# Mutating a nanobody against 8-oxo-dGTP diphosphatase

The target is 8-oxo-dGTP diphosphatase: MKSIEVVAGVLTRTQNGAVEFFATARGYGNYKGFWEFPGGKMEAGETREQALARELREELAVQVEVGDFICTVEHDYPNFHLTMHCLYCSMVGGELTLLEHEAARWVPLGDLDSLKWCPADIKVVENLKKCYI

The starting nanobody, numbered sequentially along its chain: QVQLQESGGGLVQPGGSLRLSCAASGLIIRITYSSWYRQAPGKERELVATTNRSGSSIQYADSVKGRFTISRDNAKNTVSLQMNSLKPEDTAVYYCNLKRQDPHEEQDYWGQGTQVTVSS

Predicted complex (target, then binder):
Amino acid sequence: MKSIEVVAGVLTRTQNGAVEFFATARGYGNYKGFWEFPGGKMEAGETREQALARELREELAVQVEVGDFICTVEHDYPNFHLTMHCLYCSMVGGELTLLEHEAARWVPLGDLDSLKWCPADIKVVENLKKCYI
Amino acid sequence: QVQLQESGGGLVQPGGSLRLSCAASGLIIRITYSSWYRQAPGKERELVATTNRSGSSIQYADSVKGRFTISRDNAKNTVSLQMNSLKPEDTAVYYCNLKRQDPHEEQDYWGQGTQVTVSS
């Protein structure tokens, strides 16, 4: 089984004293309407930070500073194995624009379970909850 | 619905040139790999050329190296194949292929093909 190595970015903000997470809904494919943290495949020679900055620029038209590591998720899809490195990000420039996703939402910690997540992203949500308990 | 349409095929003499083009309609996502394949009668479809989105990784079949050049225009979602110094053995139907690899699935799009015939 082939493997792909990807990065995902968790943008955060504080709203009314509470943390919120930026999530995006896929607009295509078998997971259309499912929620994910934005990101994508690492290219040869990229660091995690370089890949994440590139992916967020291409998907959202934003410039980010990549922060602390959150977790690595391992997940088997029917045709490939996913290794996904999740890191916090902060926006340092650009204007959030949905270039590929059909929707986006800033989600309070307590509302994370209300979204229908892509299978691999469920594990990210579980890790985020541990960080904020 | 994503649809791919190839153009630029035709009849050409040995030593001639053709430029194939592939236009995508209905495509709203970034493509990871763009490729040209070909299939001659009685043979299996073979990869001719492939490129990633940035153009930093390009691969050609040994039989076409130095004669064919793949290129893409990300703004227009088009991919092209410049074919120079054509030979009778290049005769085939040429297919455009666009592939998206993302964290949760793959998308694979094929055109209907364009005939290239090289004969004296």

Every structure here is a computational estimate, as is every gain, loss or tie in binding, and none has been measured.

## CDR3 and its neighboring loops

The first mutant is N52S/P103M. The binder's N52, in CDR2, has no stable contact, while P103 in CDR3 rests on target V6 and G40. The mutant is predicted to bind less tightly than the starting design, which remains our reference. M103 adds target G39, but the binder's D102 and Q107 stop packing against target Y28. Neither mutation can be blamed individually.

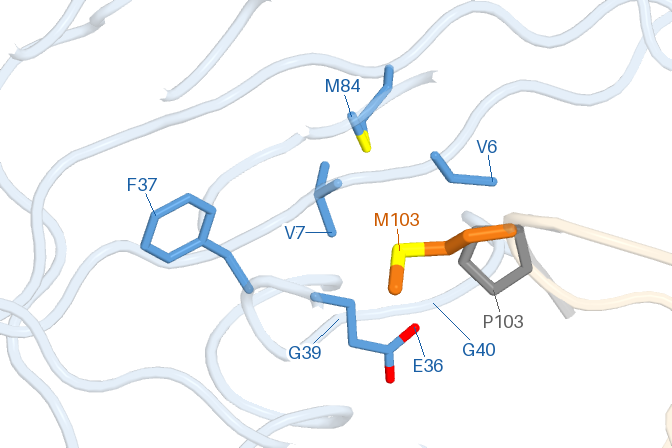
P103M near target V6, G39 and G40, with the old side chain gray, the new one orange and target residues blue. Here and below, any dashes link polar atoms that lie close in one sampled model; the text goes by what most predictions agree on, which may be fewer bonds.

In S54T/Q107L, the binder's S54 only grazes target E43, and Q107 lies against target Y28. Binding is expected to improve, and this mutant becomes the reference. L107 covers target Y28 and G29, while T54 finds no lasting partner. Leucine plausibly suits the aromatic surface, though the binder's R53 also gains a salt bridge to target E43.

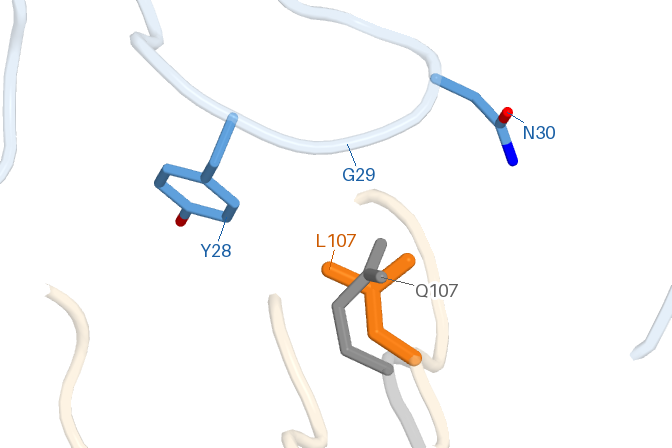
Q107L beside target Y28, G29 and N30.

Now P103M comes alone, replacing the proline on target V6 and G40. Predicted affinity increases, and the methionine is carried forward. It keeps those contacts and reaches target E36 and G39, so a longer, flexible side chain likely fills this site better.

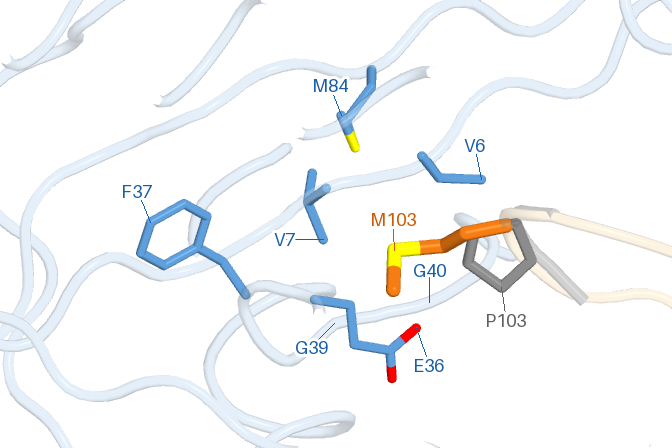
P103M among target V6, E36, G39 and G40.

I29E/L107G changes two binder residues that lean on target Y28: I29 in CDR1, which also touches target E100, and L107. What follows is a large predicted impairment, and the reference stands. The model cannot place this mutant reliably. Removing hydrophobic cover from Y28 while putting an acid near E100 is a plausible cause.

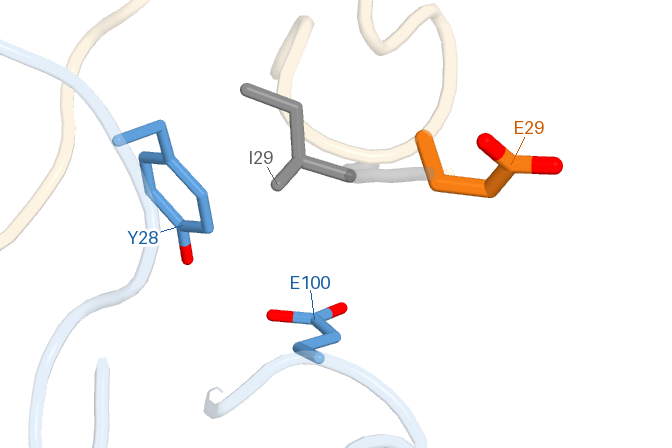
I29E with target Y28 and E100.

## CDR2 and the surface around target E43

N52S/S56R replaces two CDR2 residues that lack steady contacts. The binder is predicted to bind more avidly, and both mutations join the reference. S52 hydrogen-bonds to target E43, and R56 forms a salt bridge with target E46, despite lying near the target's positive R54. The binder's R53 and T54 now hydrogen-bond to E43 too, suggesting that the whole loop has settled onto this acidic patch.

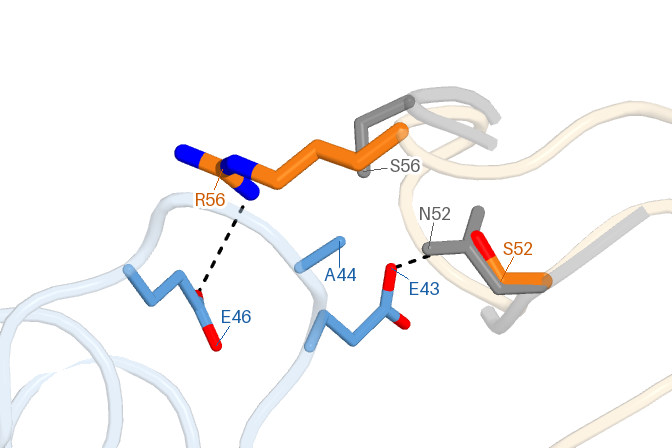
S56R and N52S near target E43, A44 and E46, with the old binder laid onto the new pose.

Y33G/S52L removes a CDR1 tyrosine that packs and hydrogen-bonds with target K41, along with the serine bonded to target E43. The modelled complex is far weaker than the reference, so both are dropped. Neither new residue holds a contact, and binder R53 and T54 lose their backbone bonds to E43. Leucine may disrupt that polar network, and glycine may loosen CDR1.

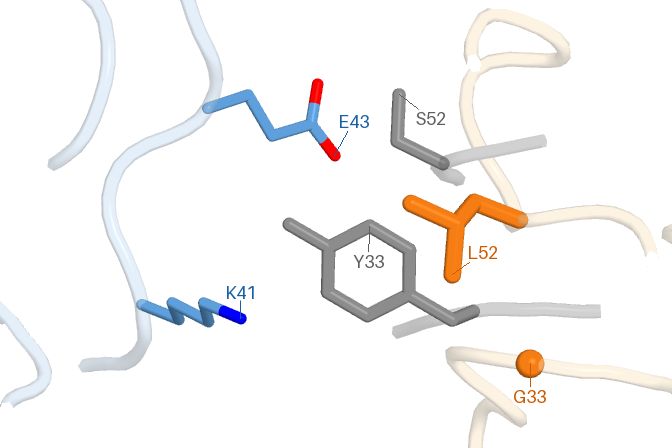
Y33G and S52L with target K41 and E43.

R56H swaps out the arginine paired with target E46. Modelled binding deteriorates, and arginine stays. H56 makes no dependable contact. Histidine is shorter and mostly uncharged, so this single mutation suggests that reach and positive charge are useful here.

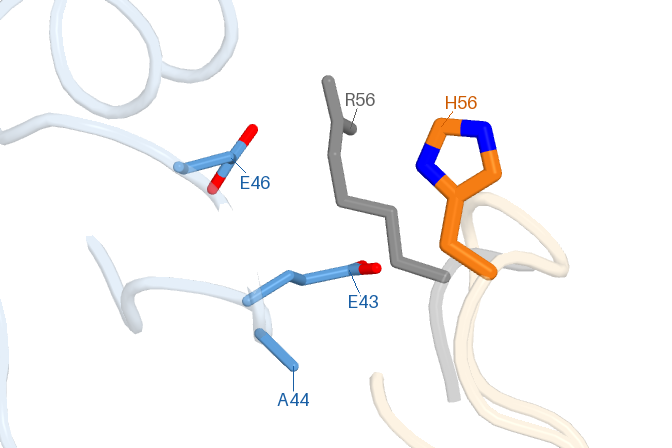
R56H near target E43, A44 and E46.

T54S/R56S shrinks the same arginine and the binder's T54, which hydrogen-bonds to target E43 and packs against it and target R54. Computed affinity decreases, leaving the reference in place. S54 retains a hydrogen bond to E43 without the packing, and S56 merely brushes target E43 and A44. Losing the salt bridge likely contributes, as may the loss of binder S52's bond to E43.

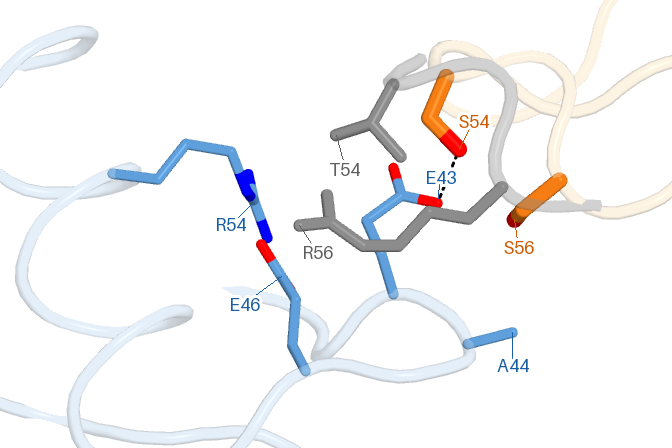
T54S and R56S with target E43, A44, E46 and R54.

## The CDR3 pocket and the CDR2 edge

T54Y/H104Y puts tyrosine at the binder's T54, beside target E43, and at H104. That histidine nestles among target R26, Y31 and C118 and hydrogen-bonds to target E36, Y77 and D121. The expected result is severe impairment, and the mutant is set aside. No trustworthy pose emerges. Tyrosine may be too large for the histidine's polar pocket, though position 54 could share the blame.

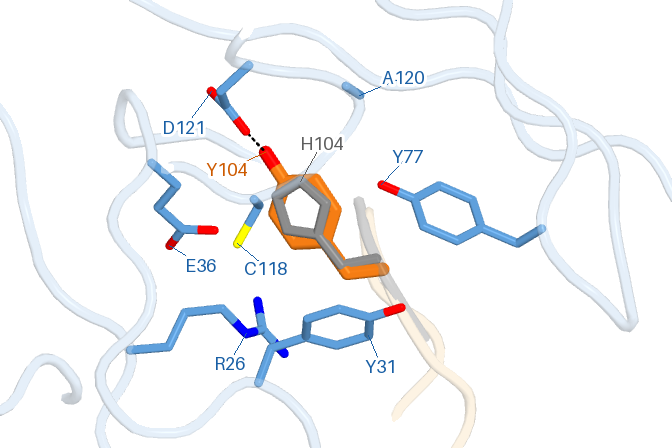
H104Y among target R26, Y31, E36, Y77, C118 and D121.

R56P again replaces the binder's partner for target E46. This mutant is expected to bind less avidly, so R56 remains. Proline makes no stable contact, and binder S52 and R53 lose their hydrogen bonds to target E43. Besides removing the charge, it may distort the loop.

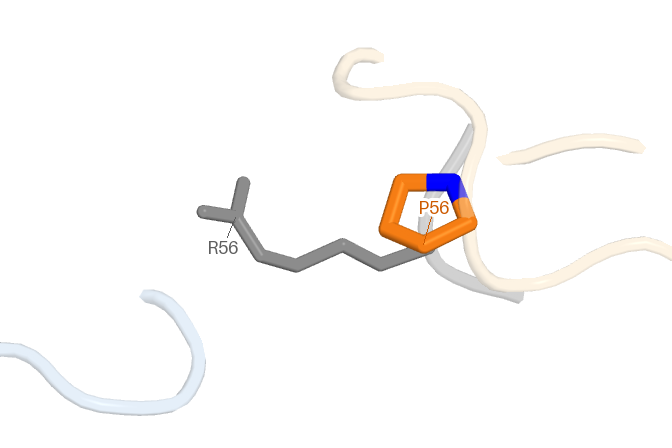
R56P, with the old binder laid onto the new pose and no target residue close enough to draw.

M103P/E105D alters two CDR3 residues. In the current reference, M103 touches target V6, E36, G39 and M84, while E105 forms a salt bridge with target R26 and hydrogen-bonds to target N30. The complex is predicted to be less tight, and neither mutation is kept. Proline reaches only V6 and G40 on the target, and D105 holds N30 but loses R26. Both side chains appear too short.

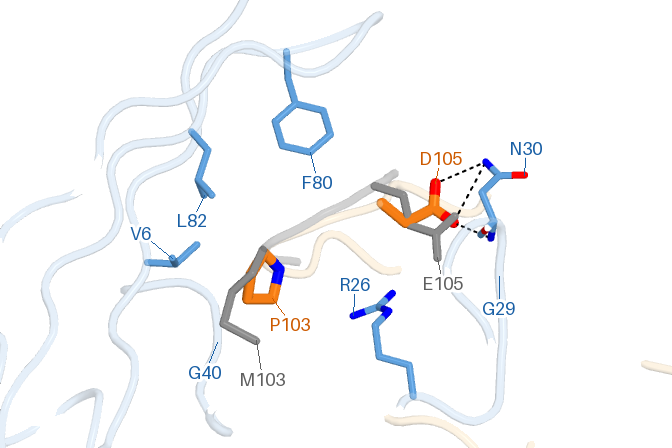
M103P and E105D with target V6, R26, N30 and G40.

## Charged contacts across the loops

R53T/R100G removes two binder arginines. R53 pairs with target E58 and bonds through its backbone to target E43, while R100 pairs with target E100 and hydrogen-bonds to target Y28. Binding is expected to deteriorate sharply, so the reference keeps both. Neither replacement engages the target, and the binder's R30 also loses E58. This acidic surface seems to reward positive charge, though the two losses cannot be separated.

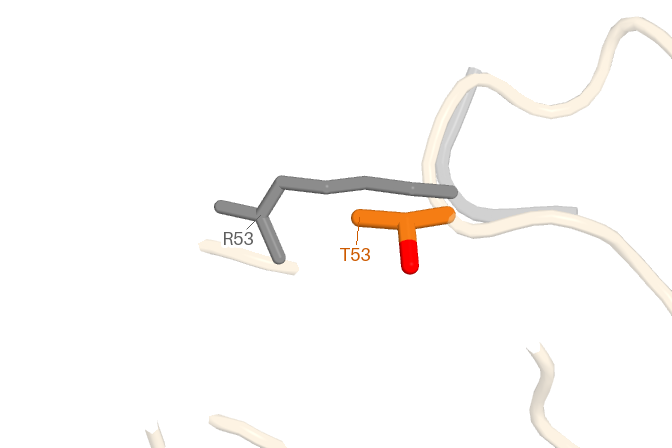
R53T, with the old binder laid onto the new pose and no target residue near enough to draw.

Y33R/S52E introduces charges where binder Y33 meets target K41 and binder S52 meets target E43. Predicted affinity falls, and the reference is unchanged. Both contacts vanish, along with the backbone bonds from binder R53 and T54 to E43. Each new residue has the same charge as its former partner, so repulsion is a reasonable explanation.

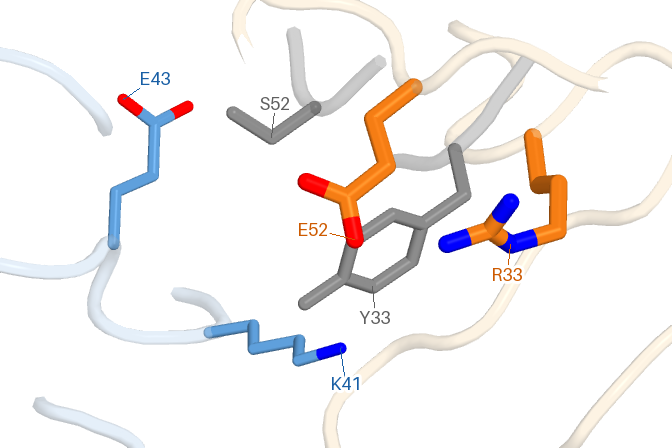
Y33R and S52E with target K41 and E43.

T54S/M103P restores two starting residues, replacing the threonine on target E43 and R54 and the methionine that spans target V6 to M84. A large impairment is predicted, and both reversions are discarded. S54 still bonds to E43, but binder S52 and R53 no longer do, and P103 gives up target E36, G39 and M84. Weakening two separate patches at once may explain the size of the drop.

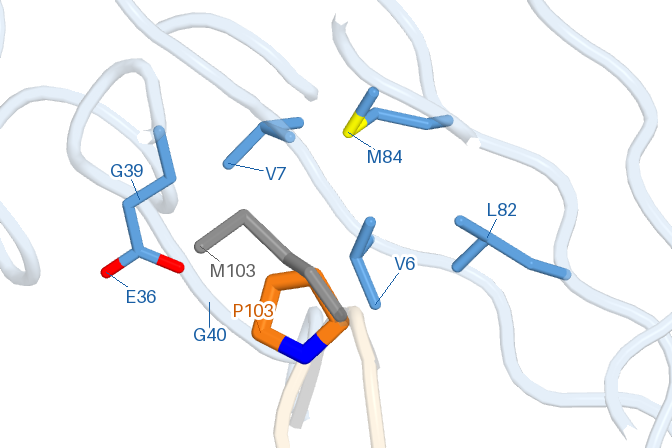
M103P among target V6, E36, G39, G40 and M84.

E105H changes only the glutamate that engages target R26 and N30. The binder is predicted to bind much less avidly, so E105 stays. Histidine hydrogen-bonds to R26 and touches target G29, but the salt bridge and the bonds to N30 disappear. A neutral hydrogen bond seems a poor substitute for that network.

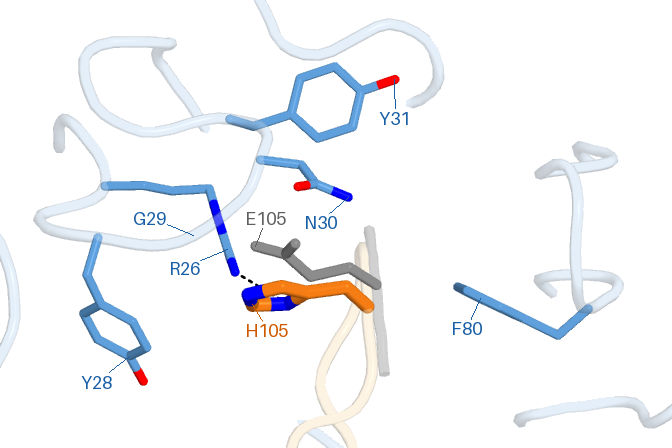
E105H beside target R26, G29 and N30.

## Around target K41 and Y28

Y33V/T54L puts aliphatic side chains in place of binder Y33, on target K41, and binder T54, on target E43 and R54. The complex is predicted to be about as tight as the reference, which is retained. V33 hardly reaches K41, but L54 preserves the packing and the backbone bond to E43. Binder Q101 gains a hydrogen bond to K41, and binder R56 trades target E46 for A44. These shifts may offset the losses, so neither original hydroxyl looks indispensable.

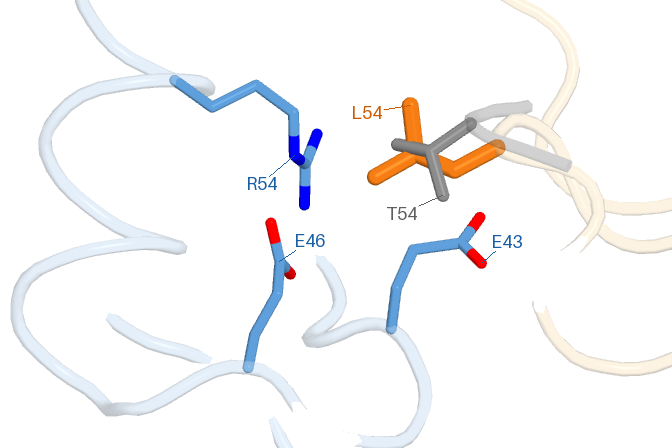
T54L with target E43, E46 and R54.

Q101L replaces a CDR3 glutamine that packs against target I4 and K41. Modelled binding stays about the same, and Q101 is kept. Leucine maintains those contacts and adds target F80. The contacts do not explain why this extra packing brings no gain.

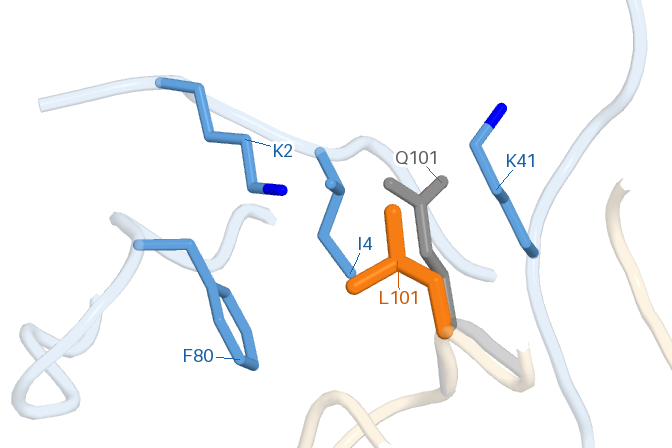
Q101L among target K2, I4, K41 and F80.

I29F/T32Y enlarges two CDR1 residues: I29, against target Y28 and E100, and T32, which skims target K41. Computed affinity drops steeply, and the reference holds. F29 has no steady contact, Y32 only grazes Y28, and the binder's R30 loses its salt bridge to target E55 and its packing on E58. The added bulk probably displaces the loop.

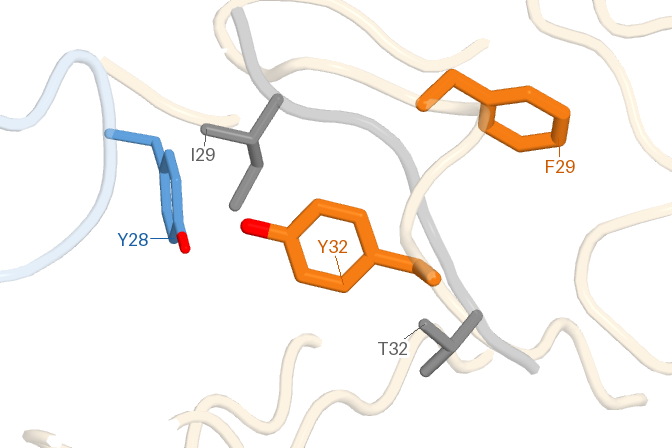
I29F and T32Y near target Y28, with the old binder laid onto the new pose.

## What this target wants

The best design overall carries N52S/S54T/S56R/P103M/Q107L. It has a confidently modelled interface and is predicted to bind far better than the start.

Its sequence: QVQLQESGGGLVQPGGSLRLSCAASGLIIRITYSSWYRQAPGKERELVATTSRTGRSIQYADSVKGRFTISRDNAKNTVSLQMNSLKPEDTAVYYCNLKRQDMHEELDYWGQGTQVTVSS

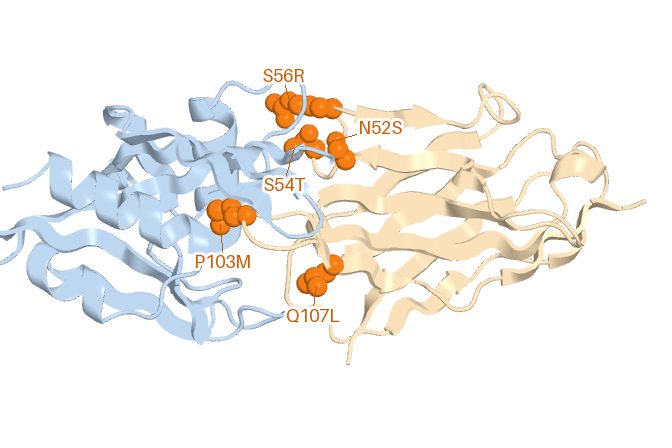
The final complex, with the target pale blue, the binder pale orange and side chains that differ from the start as orange spheres.

The predictions favor positive charge facing the target's glutamates. Binder R30, never mutated here, engages target E55, E58, E59 and E100, with binder R53 and R100 helping at E58 and E100. Arginine at binder position 56 reaches target E46 and outperforms histidine and proline. Nearby, the models favor a small polar residue at binder position 52, in combination with R56, and threonine or possibly leucine at 54, packed against target E43.

In CDR3, they favor methionine over proline at 103, histidine in the polar pocket at 104, and glutamate at 105 to hold target R26 and N30. Medium-sized hydrophobic residues at binder positions 29 and 107 appear to suit target Y28. Binder position 101 accepts glutamine or leucine, and 33 tolerates valine, at least alongside T54L.

The predictions argue against removing the arginines or the acid at 105, placing like charges opposite target K41 and E43, stripping the cover from target Y28, and crowding CDR1 or the histidine pocket with larger rings. Most of these warnings come from paired mutations, so the firmest evidence for individual binder residues concerns R56, M103 and E105.